# Designing a minibinder against flavodoxin

The binder covers a patch of *Synechococcus elongatus* flavodoxin made up of an exposed strand, the helices beside it and the loops near the end of the chain.

Target sequence: MTITLNVYGLTQQRSLTTINAFVEEHCDRAAIEDLEDSALMILRPDATDPDREESYDFLPVDSLSQAIAVGLEQPSWAFSLYLPAKDPTIDQVTVSFCRDRQLVLGLALPDTDTAPQQAQAFLREWADRYDCRLGLIAVEALPPFDTQDLARVAQRSLLTLFVGPCRSHDPVNAEWPSVVP

Starting binder, 94 residues: SRIFILRADEDTFLVIEVDEGGPLFAKFVNKEEAEEDKQRSRDEEVDAEEVLESILAILDFFGLSFPDDGEEELEAELESPEDDDETPTIPITR

Predicted structure:
């Protein structure tokens, strides 16, 4: 069993342009095309048993473009795309469509001695390139299904929270979920 | 990096590390880890208003706040050099 360090950035740019740019930067395009020819899958929560907290369902799609269109147009569906990475030292790339209409960009790194610094470097880059103002670094953490999950996970797991630079008066607080008692 | 230490209880500390240029990394650690992180702090200039706003946002994210004088204590620390004393530990509460 391989232990992973997961890196997630909450982008403020929920758009096809941002998703395509992120995929172009981090994903192996040839591997995606091969996956589309054989088995491109969406991972979503298993809706048949709501009492199973860690249950997921795999659904086939015809293309990455179709999967992205579903995610952008169907905000009631929460799911993650798991995509092949360009860099062979990265286990997976993720794009996650959350129930609260947020978009989370992600990577899974092997948990090596340098992985924490690598994760921090990615979040700094994504803050600049993809307007990710909130990020999370967590061992063995699944992509979140809404931003309330981020707050609860961060409290329980001693995770590293990232806050990107505040561009002039853009309110970081307006986009952040809070823990409601 | 410049490091701020916020104490939630006897063995729970929120350590905030500010990179030059403004990004922040925050994590909860135990007392021993907080002492180790305190020693890593460097006298680096930070944007006091931006950092305070970000710390308040982080606390709100975790459902935490400063007690009566805590926010003013952090403001003073943000505006003062950290030349020859160790980083203060500022209390926070749920």
């Amino acid at each position: 069993m391989t232990i992973t360090l997961n890196v997630y950035g909450l982008t403020q740019q929920r758009s096809l342009t941002t998703i395509n740019a992120f995929v172009e930067e981090h994903c192996d395009r040839a591997a995606i095309e091969d996956l589309e020819d054989s088995a491109l899958m969406i991972l979503r929560p298993d809706a048949t048993d709501p009492d199973r907290e860690e249950s997921y369902d795999f659904l086939p799609v015809d293309s990455l473009s179709q999967a992205i269109a579903v995610g952008l147009e169907q905000p009631s569906w929460a799911f993650s795309l798991y995509l092949p990475a360009k860099d062979p030292t990265i286990d997976q790339v993720t794009v996650s469509f959350c129930r609260d209409r947020q978009l989370v960009l992600g990577l899974a790194l092997p948990d090596t001695d340098t992985a924490p610094q690598q994760a921090q470097a990615f979040l700094r880059e994504w803050a600049d390139r993809y307007d990710c103002r909130l990020g999370l670094i967590a061992v063995e953490a699944l992509p979140p299904f809404d931003t309330q999950d981020l707050a609860r996970v961060a409290q329980r797991s001693l995770l590293t929270l990232f806050v990107g630079p505040c561009r002039s008066h853009d309110p970081v607080n307006a986009e952040w979920p809070s823990v409601v008692p | 990096s410049r490091i701020f230490i916020l104490r939630a209880d006897e063995d729970t500390f929120l350590v905030i590390e500010v990179d030059e240029g403004g990004p922040l990394f925050a994590k909860f650690v135990n007392k021993e880890e907080a002492e180790e992180d305190k020693q890593r702090s460097r006298d680096e200039e930070v944007d006091a208003e931006e950092v305070l706003e970000s710390i308040l946002a982080i606390l709100d994210f975790f459902g935490l706040s400063f007690p009566d004088d805590g926010e003013e204590e952090l403001e003073a620390e943000l505006e003062s050099p950290e030349d020859d004393d160790e980083t203060p530990t500022i209390p926070i509460t749920r």

The binder's third strand pairs with the target strand around L161 and V163, and its second helix lies alongside. All structures and binding changes here come from computer predictions, with nothing measured. Each candidate carries substitutions in the binder and is compared with the parent sequence, the best design so far.

## The third strand and second helix

What happens with F28E, in the third strand?

Result: The candidate is predicted to bind better and becomes the parent sequence. F28 only grazes target L159, and E28 has no steady partner, while binder F62 gains contact with target L158. The benefit may be indirect, since the glutamate adds no bond to the target.

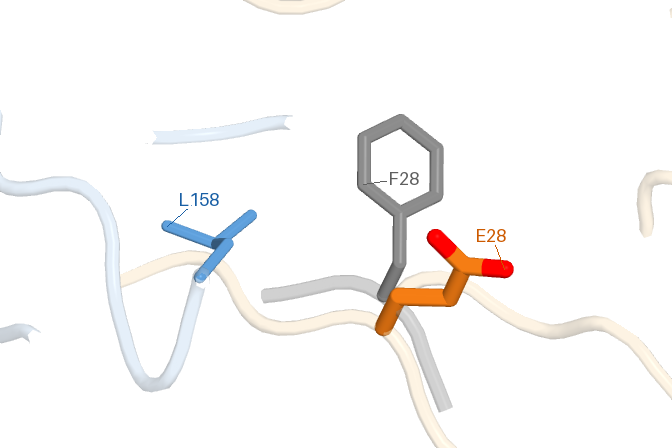
F28E near target L158, with the old side chain gray, the new one orange and target residues blue. These views use one predicted model apiece and draw its polar contacts as dashes; the discussion ignores those that don't recur across predictions.

What comes of P23N in the strand with S54Q in the helix?

Result: The pair outperforms in silico, and both are kept. N23 retains proline's contact with target F162 but not with P165, and binder F61 loses target W176. Where S54 hardly reaches target V163, the longer Q54 rests against it and hydrogen-bonds to the backbone of V163 and G164. Those bonds are a plausible source of the gain, though neither substitution is tested alone.

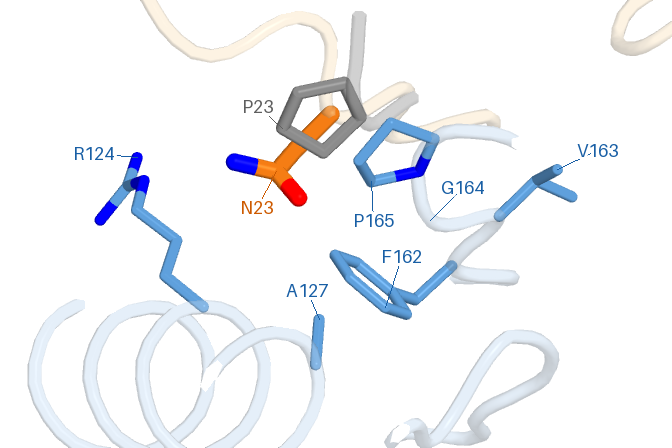
P23N with target F162, V163, G164 and P165.

How do A26T in the strand and A57E in the helix fare?

Result: This is a far poorer predicted binder, with no reliable placement on the target. In the parent, A26 forms a backbone hydrogen bond with target L161, and A57 touches target W176. Either a branched side chain in the strand or a charge beside that tryptophan could be responsible.

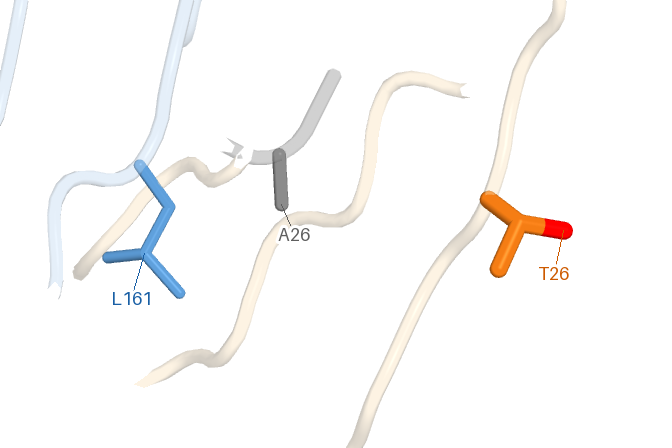
A26T near target L161, overlaid on the parent's pose.

What about K27Y in the strand with D60V in the helix?

Result: Predicted binding is about the same, so the parent sequence stays. Y27, like the lysine, only brushes target L159 and T160, and V60 loses the aspartate's faint contact with target V180. Neither larger ring nor added hydrophobicity finds a close partner.

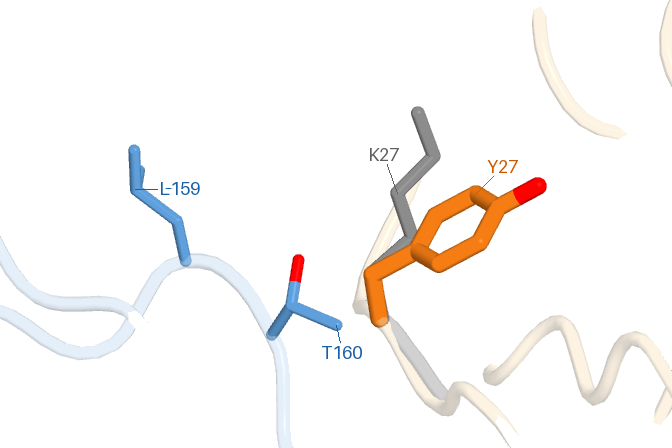
K27Y beside target L159 and T160.

What follows from N23L in the strand with E53K in the helix?

Result: The candidate underperforms heavily in silico, and its position is uncertain. The parent's N23 lies against target F162, while E53 has no steady partner. These contacts do not reveal whether the leucine or the charge reversal is to blame.

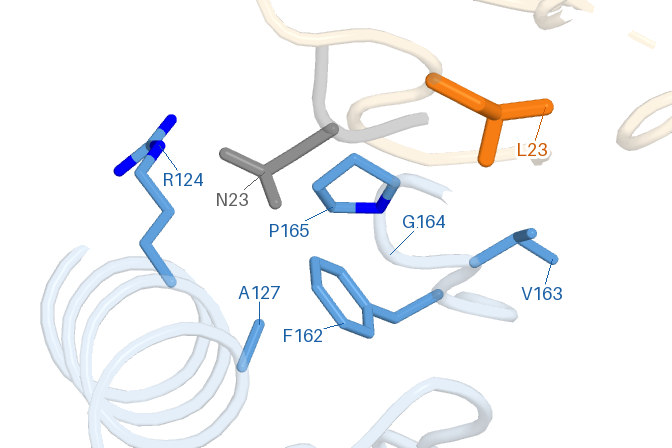
N23L near target F162 and P165, overlaid on the parent's pose.

How does N23Y with L24M in the strand and D60F in the helix compare?

Result: It is predicted to bind far worse. Y23 extends beyond target F162 to R124, A127 and P165 and hydrogen-bonds to D128. M24 keeps the backbone bond to target V163, and F60 trades a light touch on V180 for V179 and P181. However, binder E50 loses its hydrogen bond to the target's C166 backbone, F61 leaves A154, and F62 leaves L158. The bulkier residues may gain their contacts at the expense of the helix's fit.

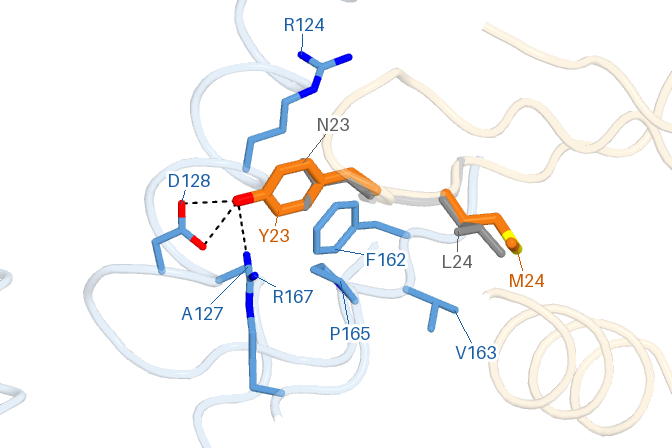
N23Y and L24M with target R124, A127, D128, F162, V163 and P165.

## Along the paired strands

What does A26Q do alone?

Result: The candidate is a much poorer predicted binder. No dependable complex emerges, so the fate of the backbone bond to target L161 is unknown. Glutamine may be too large for the alanine's place.

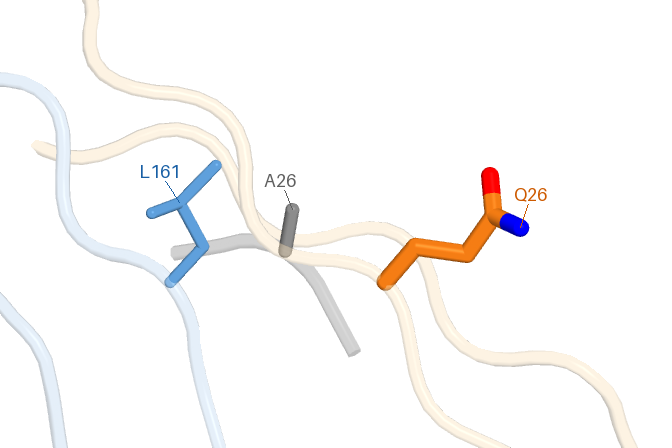
A26Q near target L161, overlaid on the parent's pose.

And A26L, a hydrophobic residue at the same position?

Result: It underperforms by a wide margin in silico. The backbone bond to target L161 survives, but the binder shifts. Its L24 gains contact with target V163, while E50 loses its bond to C166 and F61 loses A154 and L161. Threonine, glutamine and leucine are all larger than alanine, which suggests that space is limited here.

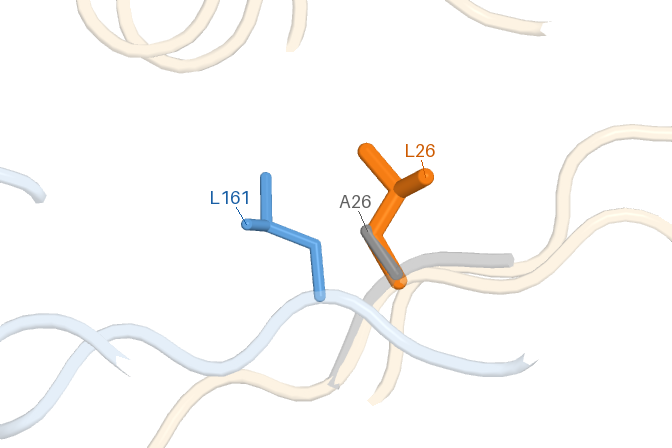
A26L beside target L161.

What happens with D19W in the second strand and L24Y in the third?

Result: The pair is predicted to bind much worse. W19 lies against target R124 but cannot replace the aspartate's salt bridge. Y24 keeps the backbone bond to target V163, yet binder Q54 no longer nestles against that valine, and E50 loses its bond to C166. Lost charge pairing, added bulk or both may explain the drop.

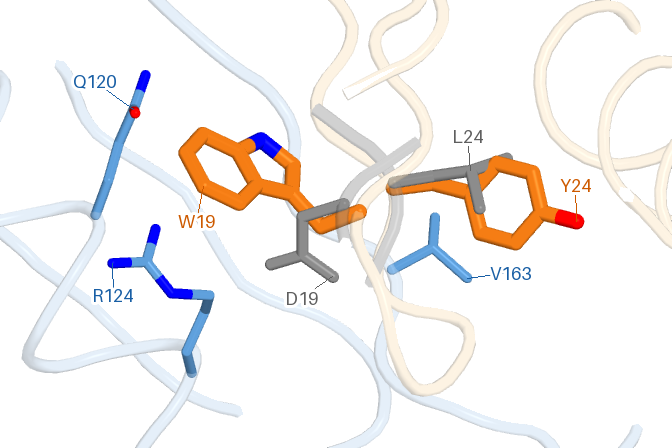
L24Y and D19W with target Q120, R124 and V163.

How does F25N in the strand fare with I58S and D60T in the helix?

Result: This candidate falls far below the parent in silico and cannot be placed with confidence. In the parent, F25 spans target Q120, R124, T160 and F162, I58 covers L161 and V163, and D60 only skims V180. Small polar residues at 25 and 58 probably give up too much nonpolar surface, though their effects cannot be separated.

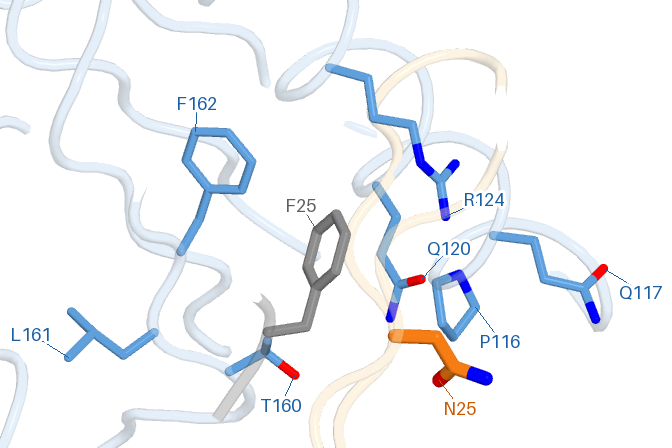
F25N near target Q120, R124, T160 and F162, overlaid on the parent's pose.

What is the effect of N23D, at the start of the third strand?

Result: It is a poorer predicted binder. D23 touches target F162 just as N23 does, so the contacts do not explain the difference. With shape nearly unchanged, the negative charge is the likely cost.

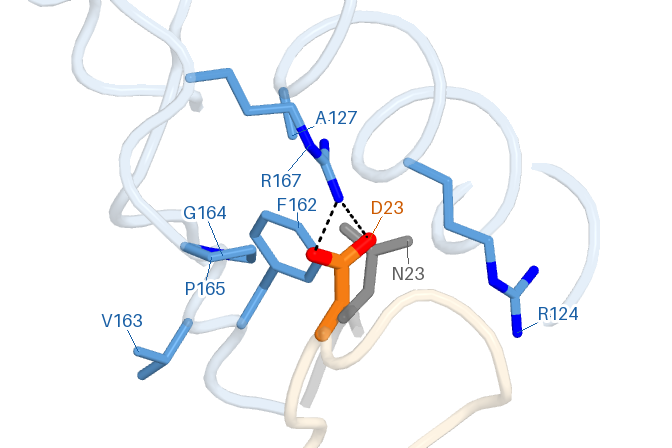
N23D with target R124, F162 and P165.

What about L24D, one position along?

Result: The candidate is predicted to bind far worse, and no trustworthy pose is found. L24 pairs with target V163 through its backbone, but its side chain evidently matters too. Aspartate is charged and poorly suited to strands, so it may disturb that pairing.

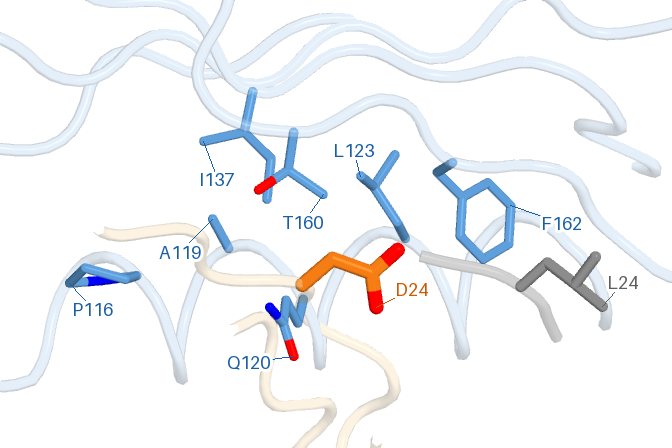
L24D with target Q120, T160 and F162, overlaid on the parent's pose.

How does G22N, in the same strand, compare?

Result: It underperforms in silico. Both residues make only glancing contact with target V163, G164 and P165. The contacts offer no explanation, though glycine may allow a backbone shape that asparagine adopts less easily.

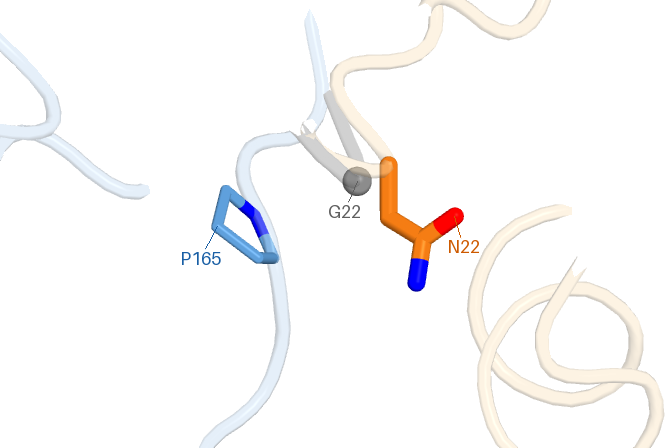
G22N beside target P165.

## The helix face and neighboring strand

What does F61K do in the second helix?

Result: It gives a far poorer predicted binder, with no reliable docked structure. The parent's F61 sits among target L136, A154, L161 and V179. These nonpolar neighbors suit an aromatic ring and would probably leave lysine's charge without a partner.

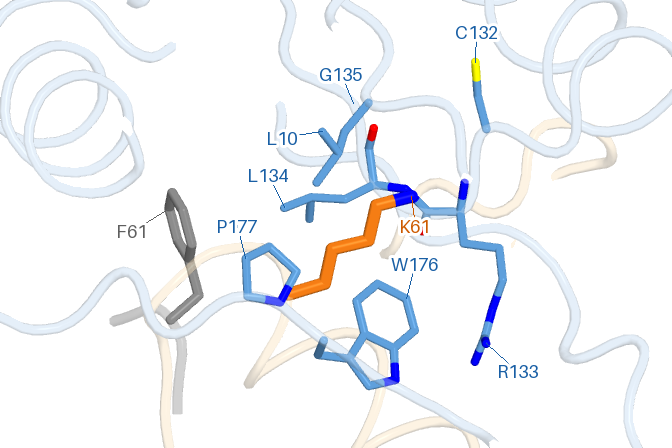
F61K with target L134, W176 and P177, overlaid on the parent's pose.

What comes of F25R in the strand with I58K and D60S in the helix?

Result: The combination is predicted to bind much worse, and its placement is unresolved. It puts positive charges where F25 meets target R124 and F162 and where I58 meets L161 and V163, and it also changes the lightly engaged D60. As with the earlier polar replacements, lost hydrophobic packing is a likely but unisolated cause.

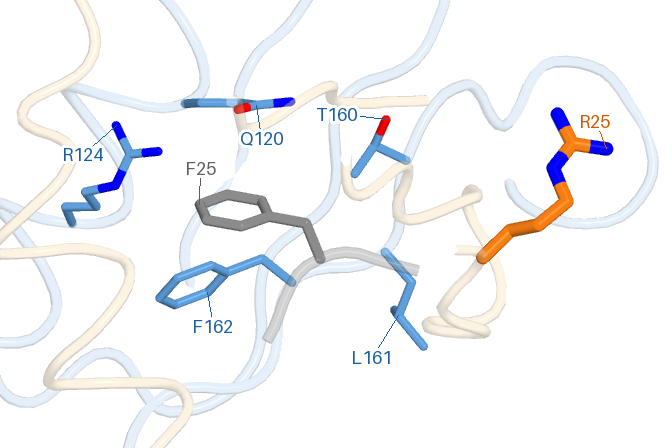
F25R near target Q120, R124 and F162, overlaid on the parent's pose.

How does N23D fare with Q54M and F61L in the helix?

Result: This candidate underperforms severely in silico, with no convincing pose. Methionine cannot make Q54's side-chain hydrogen bonds to the target backbone, and leucine may underfill F61's site by target L161. N23D is already unfavorable alone, but the larger drop suggests that at least one helix substitution adds to the cost.

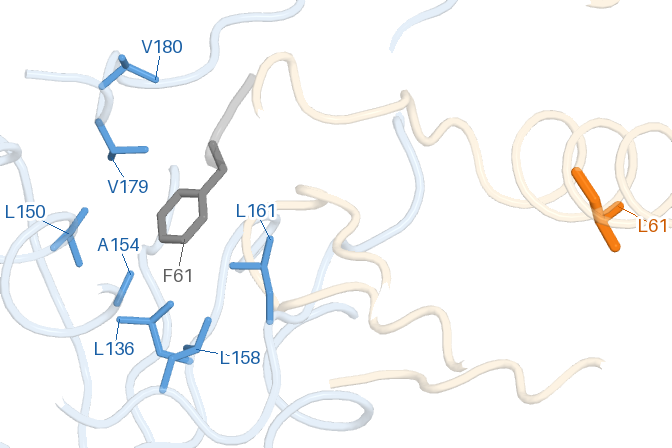
F61L among target L136, A154, L161 and V179, overlaid on the parent's pose.

What happens with K27N in the strand, A57I in the helix and D83P in a loop?

Result: The candidate is a better predicted binder, and all three enter the parent sequence. N27 hydrogen-bonds to target T160, which lysine only brushes. I57 keeps alanine's contact with target W176 and also reaches V163. Position 83 has no steady contact before or after. The new bond and fuller hydrophobic packing could both help, but credit cannot be assigned.

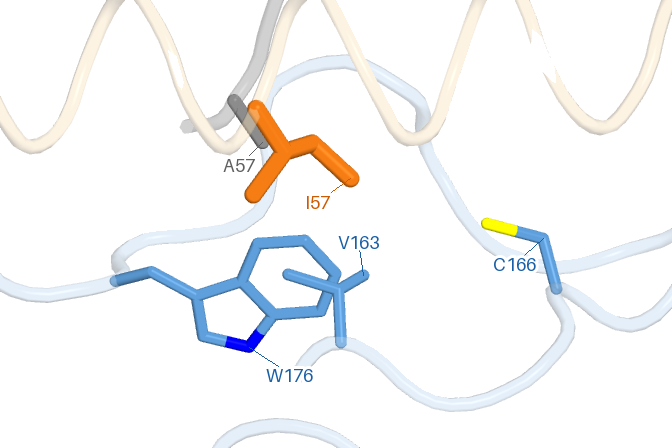
A57I with target V163, C166 and W176.

What about G22M and L24I in the strand with G63V in the loop after the helix?

Result: It is predicted to bind far worse, and the complex is uncertain. In the parent, G22 lightly touches target V163 to P165, L24 bonds to V163's backbone, and G63 grazes V179 and V180. Replacing the glycines may strain the backbone, although isoleucine's branching could also contribute.

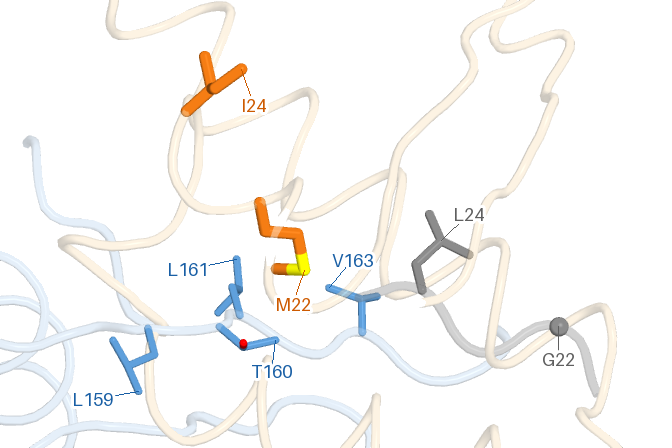
G22M and L24I with target L161 and V163, overlaid on the parent's pose.

## The whole interface

The best design carries P23N, K27N, F28E, S54Q, A57I and D83P. It is predicted to bind far better than the starting binder, with a confidently modelled interface.

Final sequence: SRIFILRADEDTFLVIEVDEGGNLFANEVNKEEAEEDKQRSRDEEVDAEEVLEQILIILDFFGLSFPDDGEEELEAELESPEPDDETPTIPITR

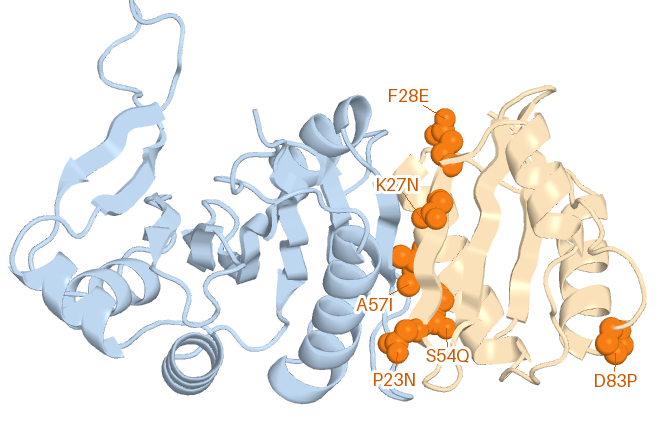
The final complex, with the target pale blue, the binder pale orange and side chains that differ from the start as orange spheres.

The predictions favor a binder strand that pairs with target V163 and L161 through the backbones of L24 and A26, with leucine retained at 24, a small residue at 26 and glycine at 22. They favor hydrophobic cover from binder F25 over target F162, I57 and I58 around V163, and F61 and F62 around L161, though only F61 is tested alone.

The favored design surrounds this core with polar links: binder D19 to target R124, N27 to T160, and Q54 and E50 to the backbone from V163 to C166. The predictions disfavor bulk at binder position 26, aspartate at 23 or 24, and charge at 61. Large additions that reach new target residues while loosening the helix's contacts are also best avoided.